The target is a bacterial DUF465 domain-containing protein.

Target sequence: MDDEEAEREALERQLAELRAAHRALDARIARLEAEGVVDRLELQRLKKQKLALRDRIALLERYRLPDIIA

Starting nanobody, numbered sequentially rather than by an antibody scheme: EVQLLESGGGLVQPGGSLRLSCAASGFTFSFDIMSWVRQAPGKGPEWVSGIDFLTDSTYYADSVQGRFTISRDNSKNTLYLQMNSLRAEDTAVYYCARVLGVPGGGFIFPEDSGSRGQGTLVTVSS

All structures, and all gains, losses and ties in binding, are computed rather than measured.

## Candidate 1: D52T and I108V

In the starting nanobody, the first reference, CDR2 Asp52 forms a salt bridge with target Arg56, and CDR3 Ile108 rests against target Gln49 and Leu53. There is reason to expect that D52T and I108V make binding weaker. No reliable bound structure emerges. Threonine lacks the charge for the bridge and valine has a shorter reach, so either swap may contribute.

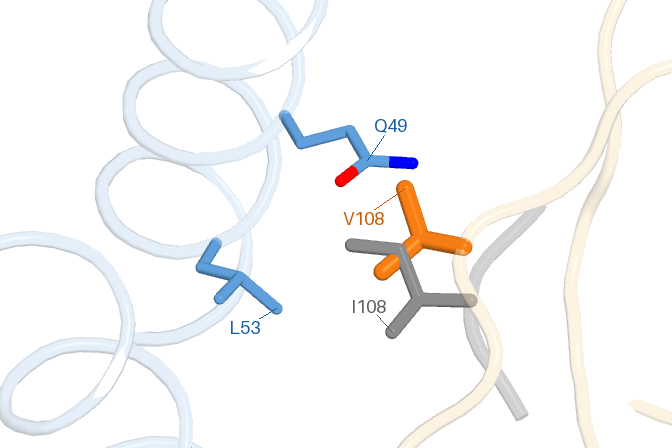
I108V overlaid on the reference pose, with the old side chain gray, the new one orange, and target Gln49 and Leu53 blue. The close-ups each come from a single predicted structure, whose polar contacts are dashed; the text goes by what most predictions agree on, which may be fewer bonds.

## Candidate 2: L54E and R98K

CDR2 Leu54 lies against target Leu59 and Tyr63. CDR3 Arg98 forms a salt bridge with target Glu17 and a hydrogen bond with target Gln14, close to the target's like-charged Arg13. Once L54E and R98K are introduced, the predicted interaction weakens sharply, and the binder's placement is uncertain. Glutamate probably suits the hydrophobic patch poorly, while lysine may not reproduce arginine's bonding geometry.

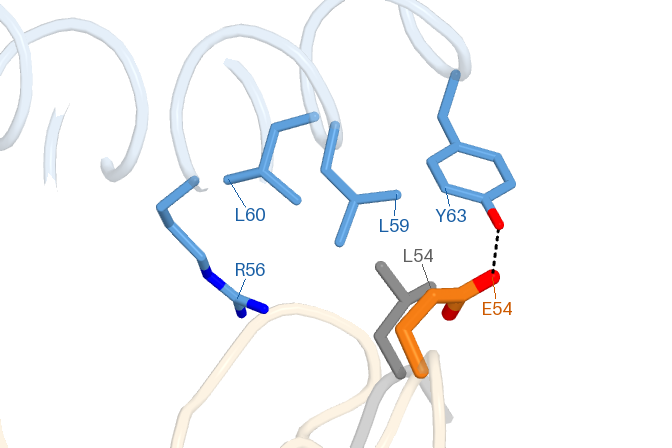
L54E beside target Arg56, Leu59, Leu60 and Tyr63.

## Candidate 3: F31H and L54Y

CDR1 Phe31 contacts target Glu7, Ala10, Leu11, Leu60 and Tyr63, and has a backbone hydrogen bond to target Arg56. Binder Leu54 shares the Tyr63 contact. With F31H and L54Y, the candidate is predicted to be a far poorer binder than the reference. Its contacts cannot be assigned, but polar histidine and bulkier tyrosine could each disturb this largely nonpolar region.

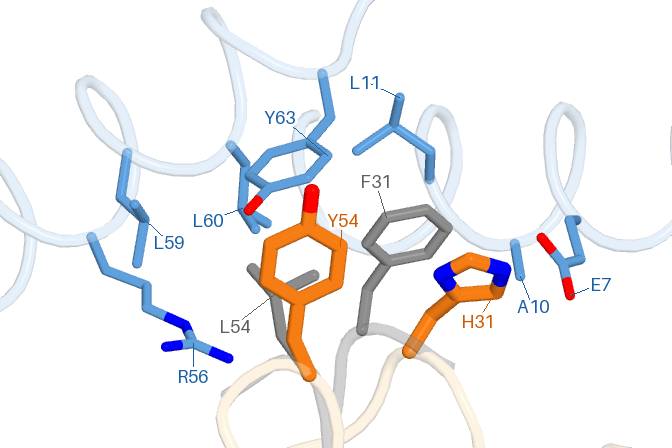
F31H and L54Y overlaid on the reference pose near target Leu11, Leu59, Leu60 and Tyr63.

## Candidate 4: D32Q and S57R

CDR1 Asp32 only grazes target Arg13, Gln14 and Arg56, and CDR2 Ser57 has no consistent partner. D32Q and S57R are expected to make binding stronger, and this candidate becomes the reference. Gln32 hydrogen-bonds to target Gln14, while binder Arg98 loses both its own bond to Gln14 and its proximity to target Arg13. Arg57 makes no lasting contact, so glutamine's longer reach is the more evident explanation, although neither swap is tested alone.

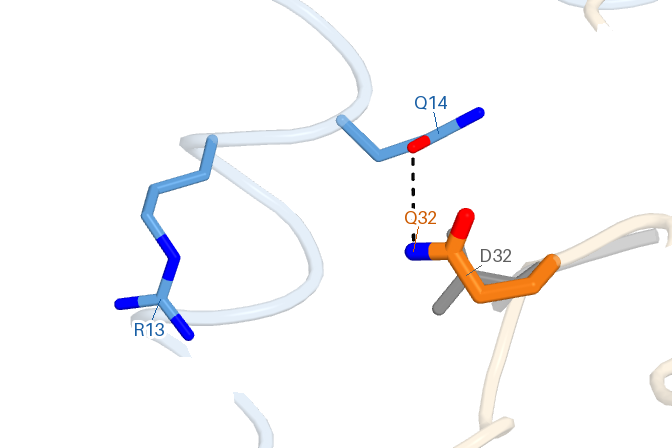
D32Q with target Arg13 and Gln14.

## Candidate 5: S30D and Q32Y

In CDR1, Ser30 hydrogen-bonds to target Glu7, and Gln32 to target Gln14. Once S30D and Q32Y are introduced, the modelled interaction weakens greatly, leaving no dependable pose. Repulsion between the new aspartate and target Glu7 is a plausible cause, though the tyrosine's share cannot be separated.

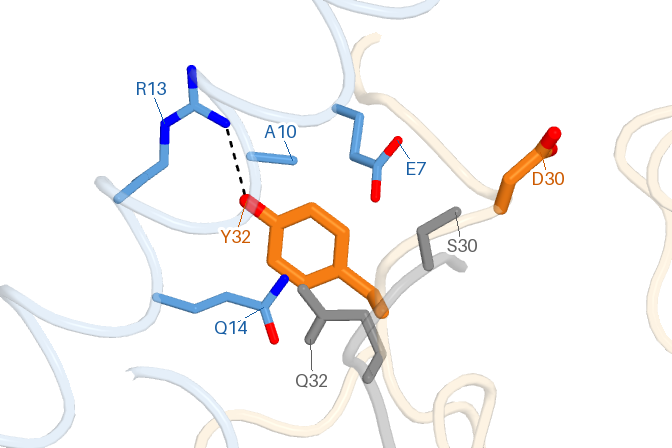
S30D and Q32Y near target Glu7, Ala10, Arg13 and Gln14.

## Candidate 6: F31W and D112Y

Binder Phe31 now sits against target Ala10, Leu11 and Tyr63, and CDR3 Asp112 lies near the target's like-charged Glu17. F31W with D112Y gives a much poorer predicted binder than the reference, with no settled placement. Any relief of charge repulsion appears to be outweighed, perhaps because one or both larger side chains fit badly.

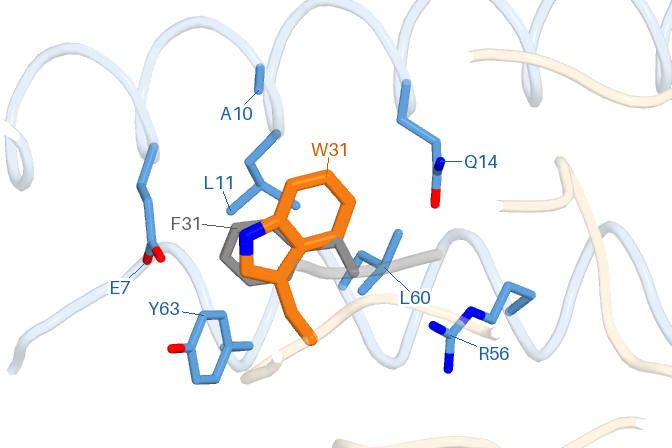
F31W among target Ala10, Leu11, Leu60 and Tyr63.

## Candidate 7: V102I and P103Q

In CDR3, Val102 brushes target Ala52, while Pro103 contacts target Gln49 and Ala52. There is reason to expect that V102I and P103Q make binding neither stronger nor weaker, and the reference stands. Ile102 remains peripheral, and Gln103 lies against target Lys48 and Ala52, apparently an even exchange of contacts.

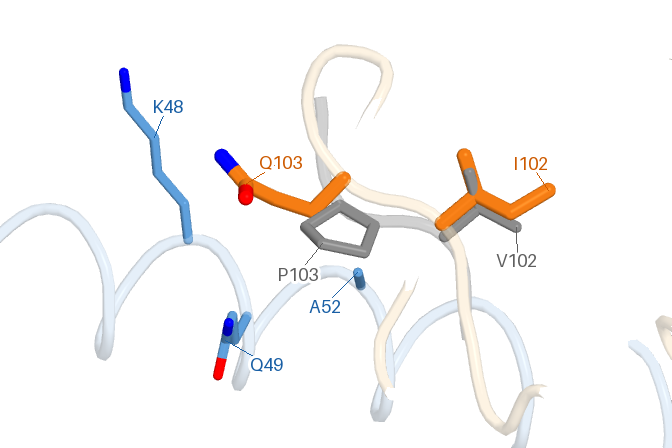
V102I and P103Q with target Lys48, Gln49 and Ala52.

## Candidate 8: S30N and I108Y

Binder Ser30 bonds to target Glu7, and binder Ile108 meets target Gln49 and Leu53. With S30N and I108Y in place, the computed interaction weakens. Asn30 hardly engages Glu7. Tyr108 keeps the old contacts and adds target Ala21 and Leu25, and binder Phe107 gains a backbone hydrogen bond to target Gln49. The lost serine bond may outweigh these additions, or the larger ring may carry its own cost.

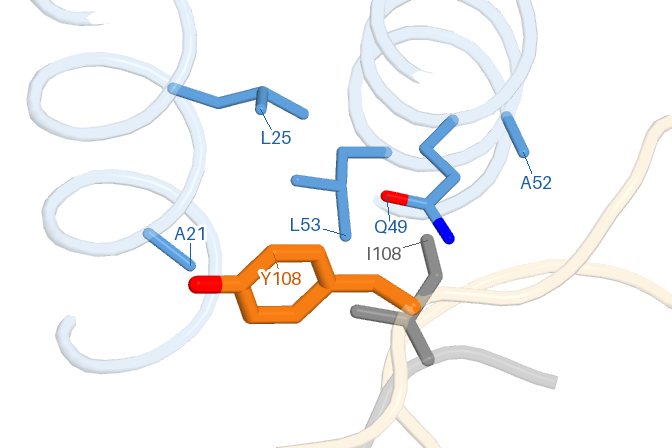
I108Y with target Ala21, Leu25, Gln49 and Leu53.

## Candidate 9: S30R and I33P

Both swaps fall in CDR1, where Ser30 bonds to target Glu7 and Ile33 leans on target Arg56. Carrying S30R and I33P, the nanobody is predicted to bind far more poorly than the reference, and its pose is unresolved. Arginine complements Glu7 in charge but may be too long, and proline could distort the loop.

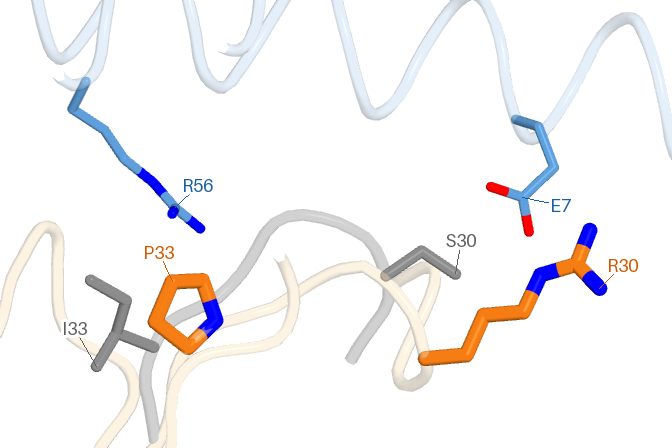
S30R and I33P overlaid on the reference pose beside target Glu7 and Arg56.

## Candidate 10: L100E and I108R

In CDR3, Leu100 contacts target Glu17 and Leu18, and Ile108 contacts target Gln49 and Leu53. L100E and I108R are expected to make binding much weaker. No trustworthy complex results. Both swaps bring charge toward target leucines, which probably costs hydrophobic packing, and Glu100 may also repel target Glu17.

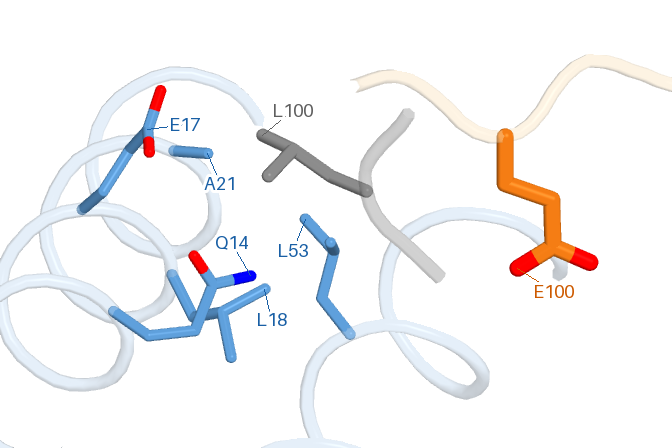
L100E overlaid on the reference pose near target Glu17, Leu18 and Leu53.

## Candidate 11: F31Y and P110A

Binder Phe31 touches target Ala10, Leu11 and Tyr63, while CDR3 Pro110 skims target Glu17. Once F31Y and P110A are introduced, the predicted interaction persists at about the same strength, and neither swap is kept. Tyr31 loses the Tyr63 contact but retains the others, including the backbone bond to target Arg56, and Ala110 stays marginal. The site seems to tolerate a hydroxyl on the ring.

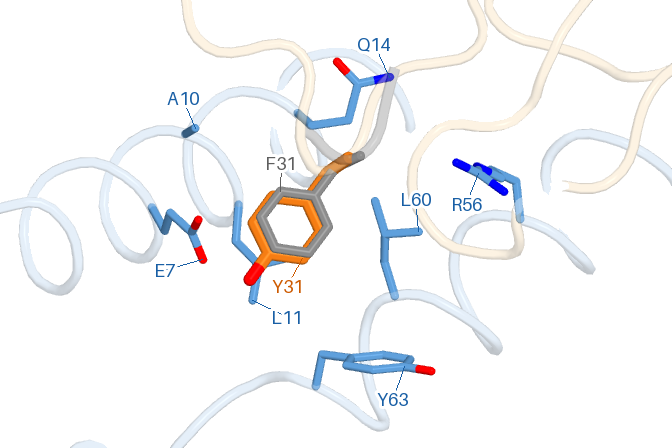
F31Y with target Ala10, Leu11, Arg56 and Tyr63.

## Candidate 12: F29L and G101A

Neither CDR1 Phe29 nor CDR3 Gly101 consistently touches the target. F29L with G101A yields a better predicted binder than the reference, and both swaps are carried forward. Leu29 still lacks a partner, whereas Ala101 nestles against target Ala52 and Leu53. Its methyl group plausibly fills a small hydrophobic gap, though an indirect effect of Leu29 remains possible.

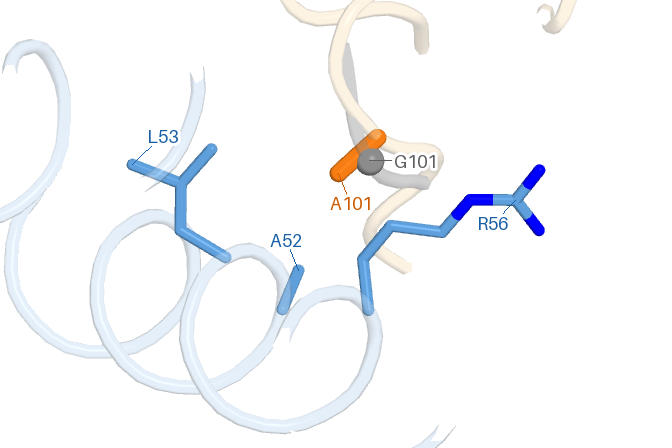
G101A beside target Ala52, Leu53 and Arg56.

## Candidate 13: S30Y and L100I

In the new reference, binder Ser30 both touches and hydrogen-bonds to target Glu7, and binder Leu100 contacts target Glu17, Leu18 and Leu53. There is reason to expect that S30Y and L100I make binding weaker. Tyr30 has no stable contact, Ile100 loses target Leu18, and binder Phe31 loses target Leu60. The missing hydrogen bond and looser packing may both matter.

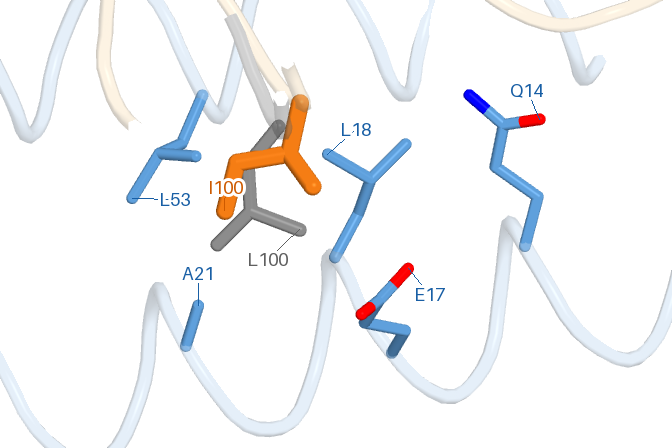
L100I with target Glu17, Leu18 and Leu53.

## Candidate 14: S30F and T55P

Binder Ser30 bonds to target Glu7, and CDR2 Thr55 lightly touches target Leu59. Once S30F and T55P are introduced, the modelled interaction weakens severely. Phe30 rests on Glu7 without a hydrogen bond, Pro55 remains marginal, and binder Leu54 gains a backbone bond to target Arg56. These contacts do not explain so large a drop; loss of the hydroxyl and strain from proline are possible contributors.

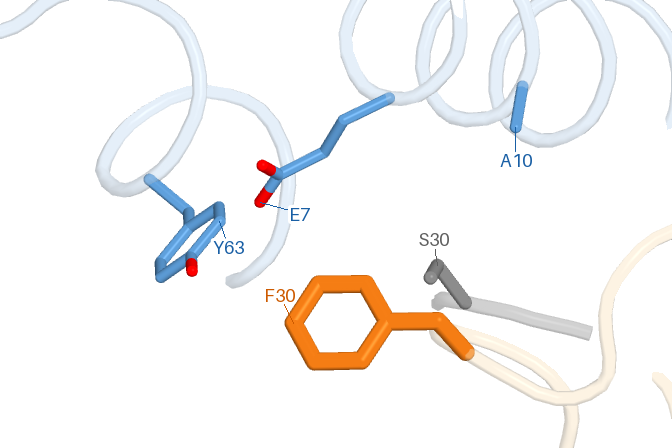
S30F near target Glu7, Ala10 and Tyr63.

## Candidate 15: Q32Y and I108L

Binder Gln32 hydrogen-bonds to target Gln14, and binder Ile108 lies on target Gln49 and Leu53. With Q32Y and I108L, predicted binding is on par with the reference, which is retained. Tyr32 trades the bond for packing against Gln14, and Leu108 keeps isoleucine's partners. This tolerance of tyrosine suggests that S30D is the main liability in candidate 5, although the backgrounds differ.

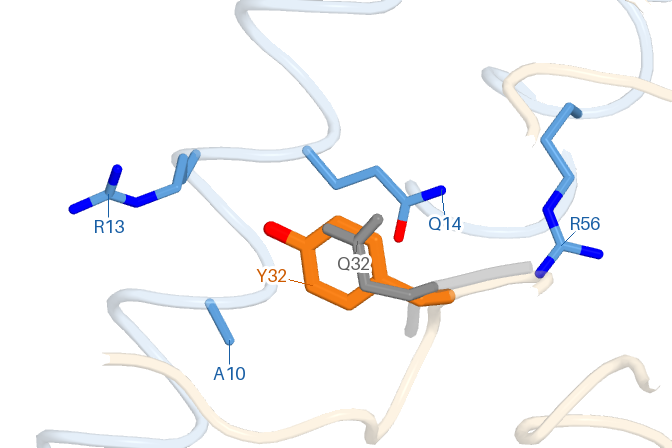
Q32Y with target Ala10, Arg13, Gln14 and Arg56.

## Candidate 16: F53W and P103F

CDR2 Phe53 has no persistent target contact, and CDR3 Pro103 meets target Gln49 and Ala52. F53W and P103F are expected to make binding stronger, and both enter the reference. Trp53 remains unengaged, while Phe103 lies against target Arg45 and Gln49. Its ring may offer a broader surface to these long side chains, though Trp53 could contribute indirectly.

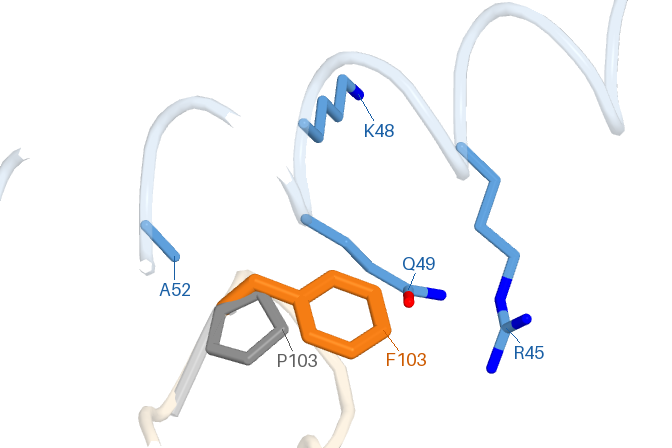
P103F with target Arg45, Lys48, Gln49 and Ala52.

## Final design and target preferences

Candidate 16 is the best design overall, carrying F29L, D32Q, F53W, S57R, G101A and P103F. It is predicted to bind far better than the starting nanobody, with moderate confidence in the modelled interface.

Final sequence: EVQLLESGGGLVQPGGSLRLSCAASGFTLSFQIMSWVRQAPGKGPEWVSGIDWLTDRTYYADSVQGRFTISRDNSKNTLYLQMNSLRAEDTAVYYCARVLAVFGGGFIFPEDSGSRGQGTLVTVSS

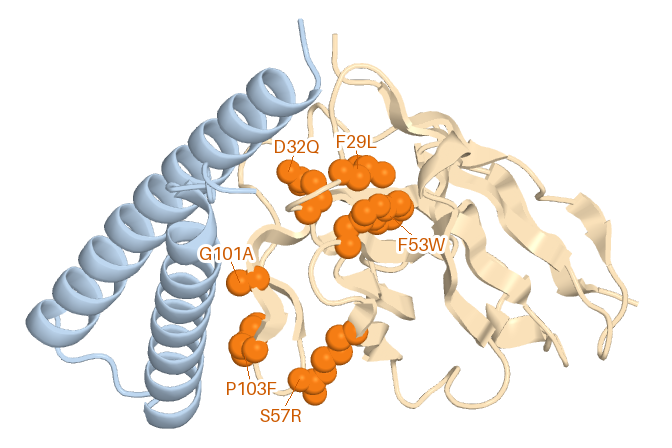
The final complex, with the target pale blue, the binder pale orange and the side chains that differ from the start as orange spheres.

On this helical surface, the predictions favor hydrophobic packing supported by specific polar pairs. The polar pairs are binder Ser30 with target Glu7, binder Gln32 with target Gln14, binder Asp52 with target Arg56, and binder Arg98 with target Glu17. Binder Phe31 and Leu54 cover the target's Leu11, Leu59, Leu60 and Tyr63, while binder Ile33 flanks target Arg56. In CDR3, aliphatic Leu100, Ala101 and Ile108 cover the target's Leu18, Ala52 and Leu53, and aromatic Phe103 reaches target Arg45. Tyrosine at binder position 31 or 32 and leucine at 108 appear tolerated.

The predictions disfavor replacing the binder's small, hydrogen-bonding Ser30, removing its charge at 52, placing charges at its hydrophobic positions 54, 100 and 108, using histidine or tryptophan at 31, and introducing proline at 33 or 55. Because every swap is tested with a partner, each of these preferences remains an inference.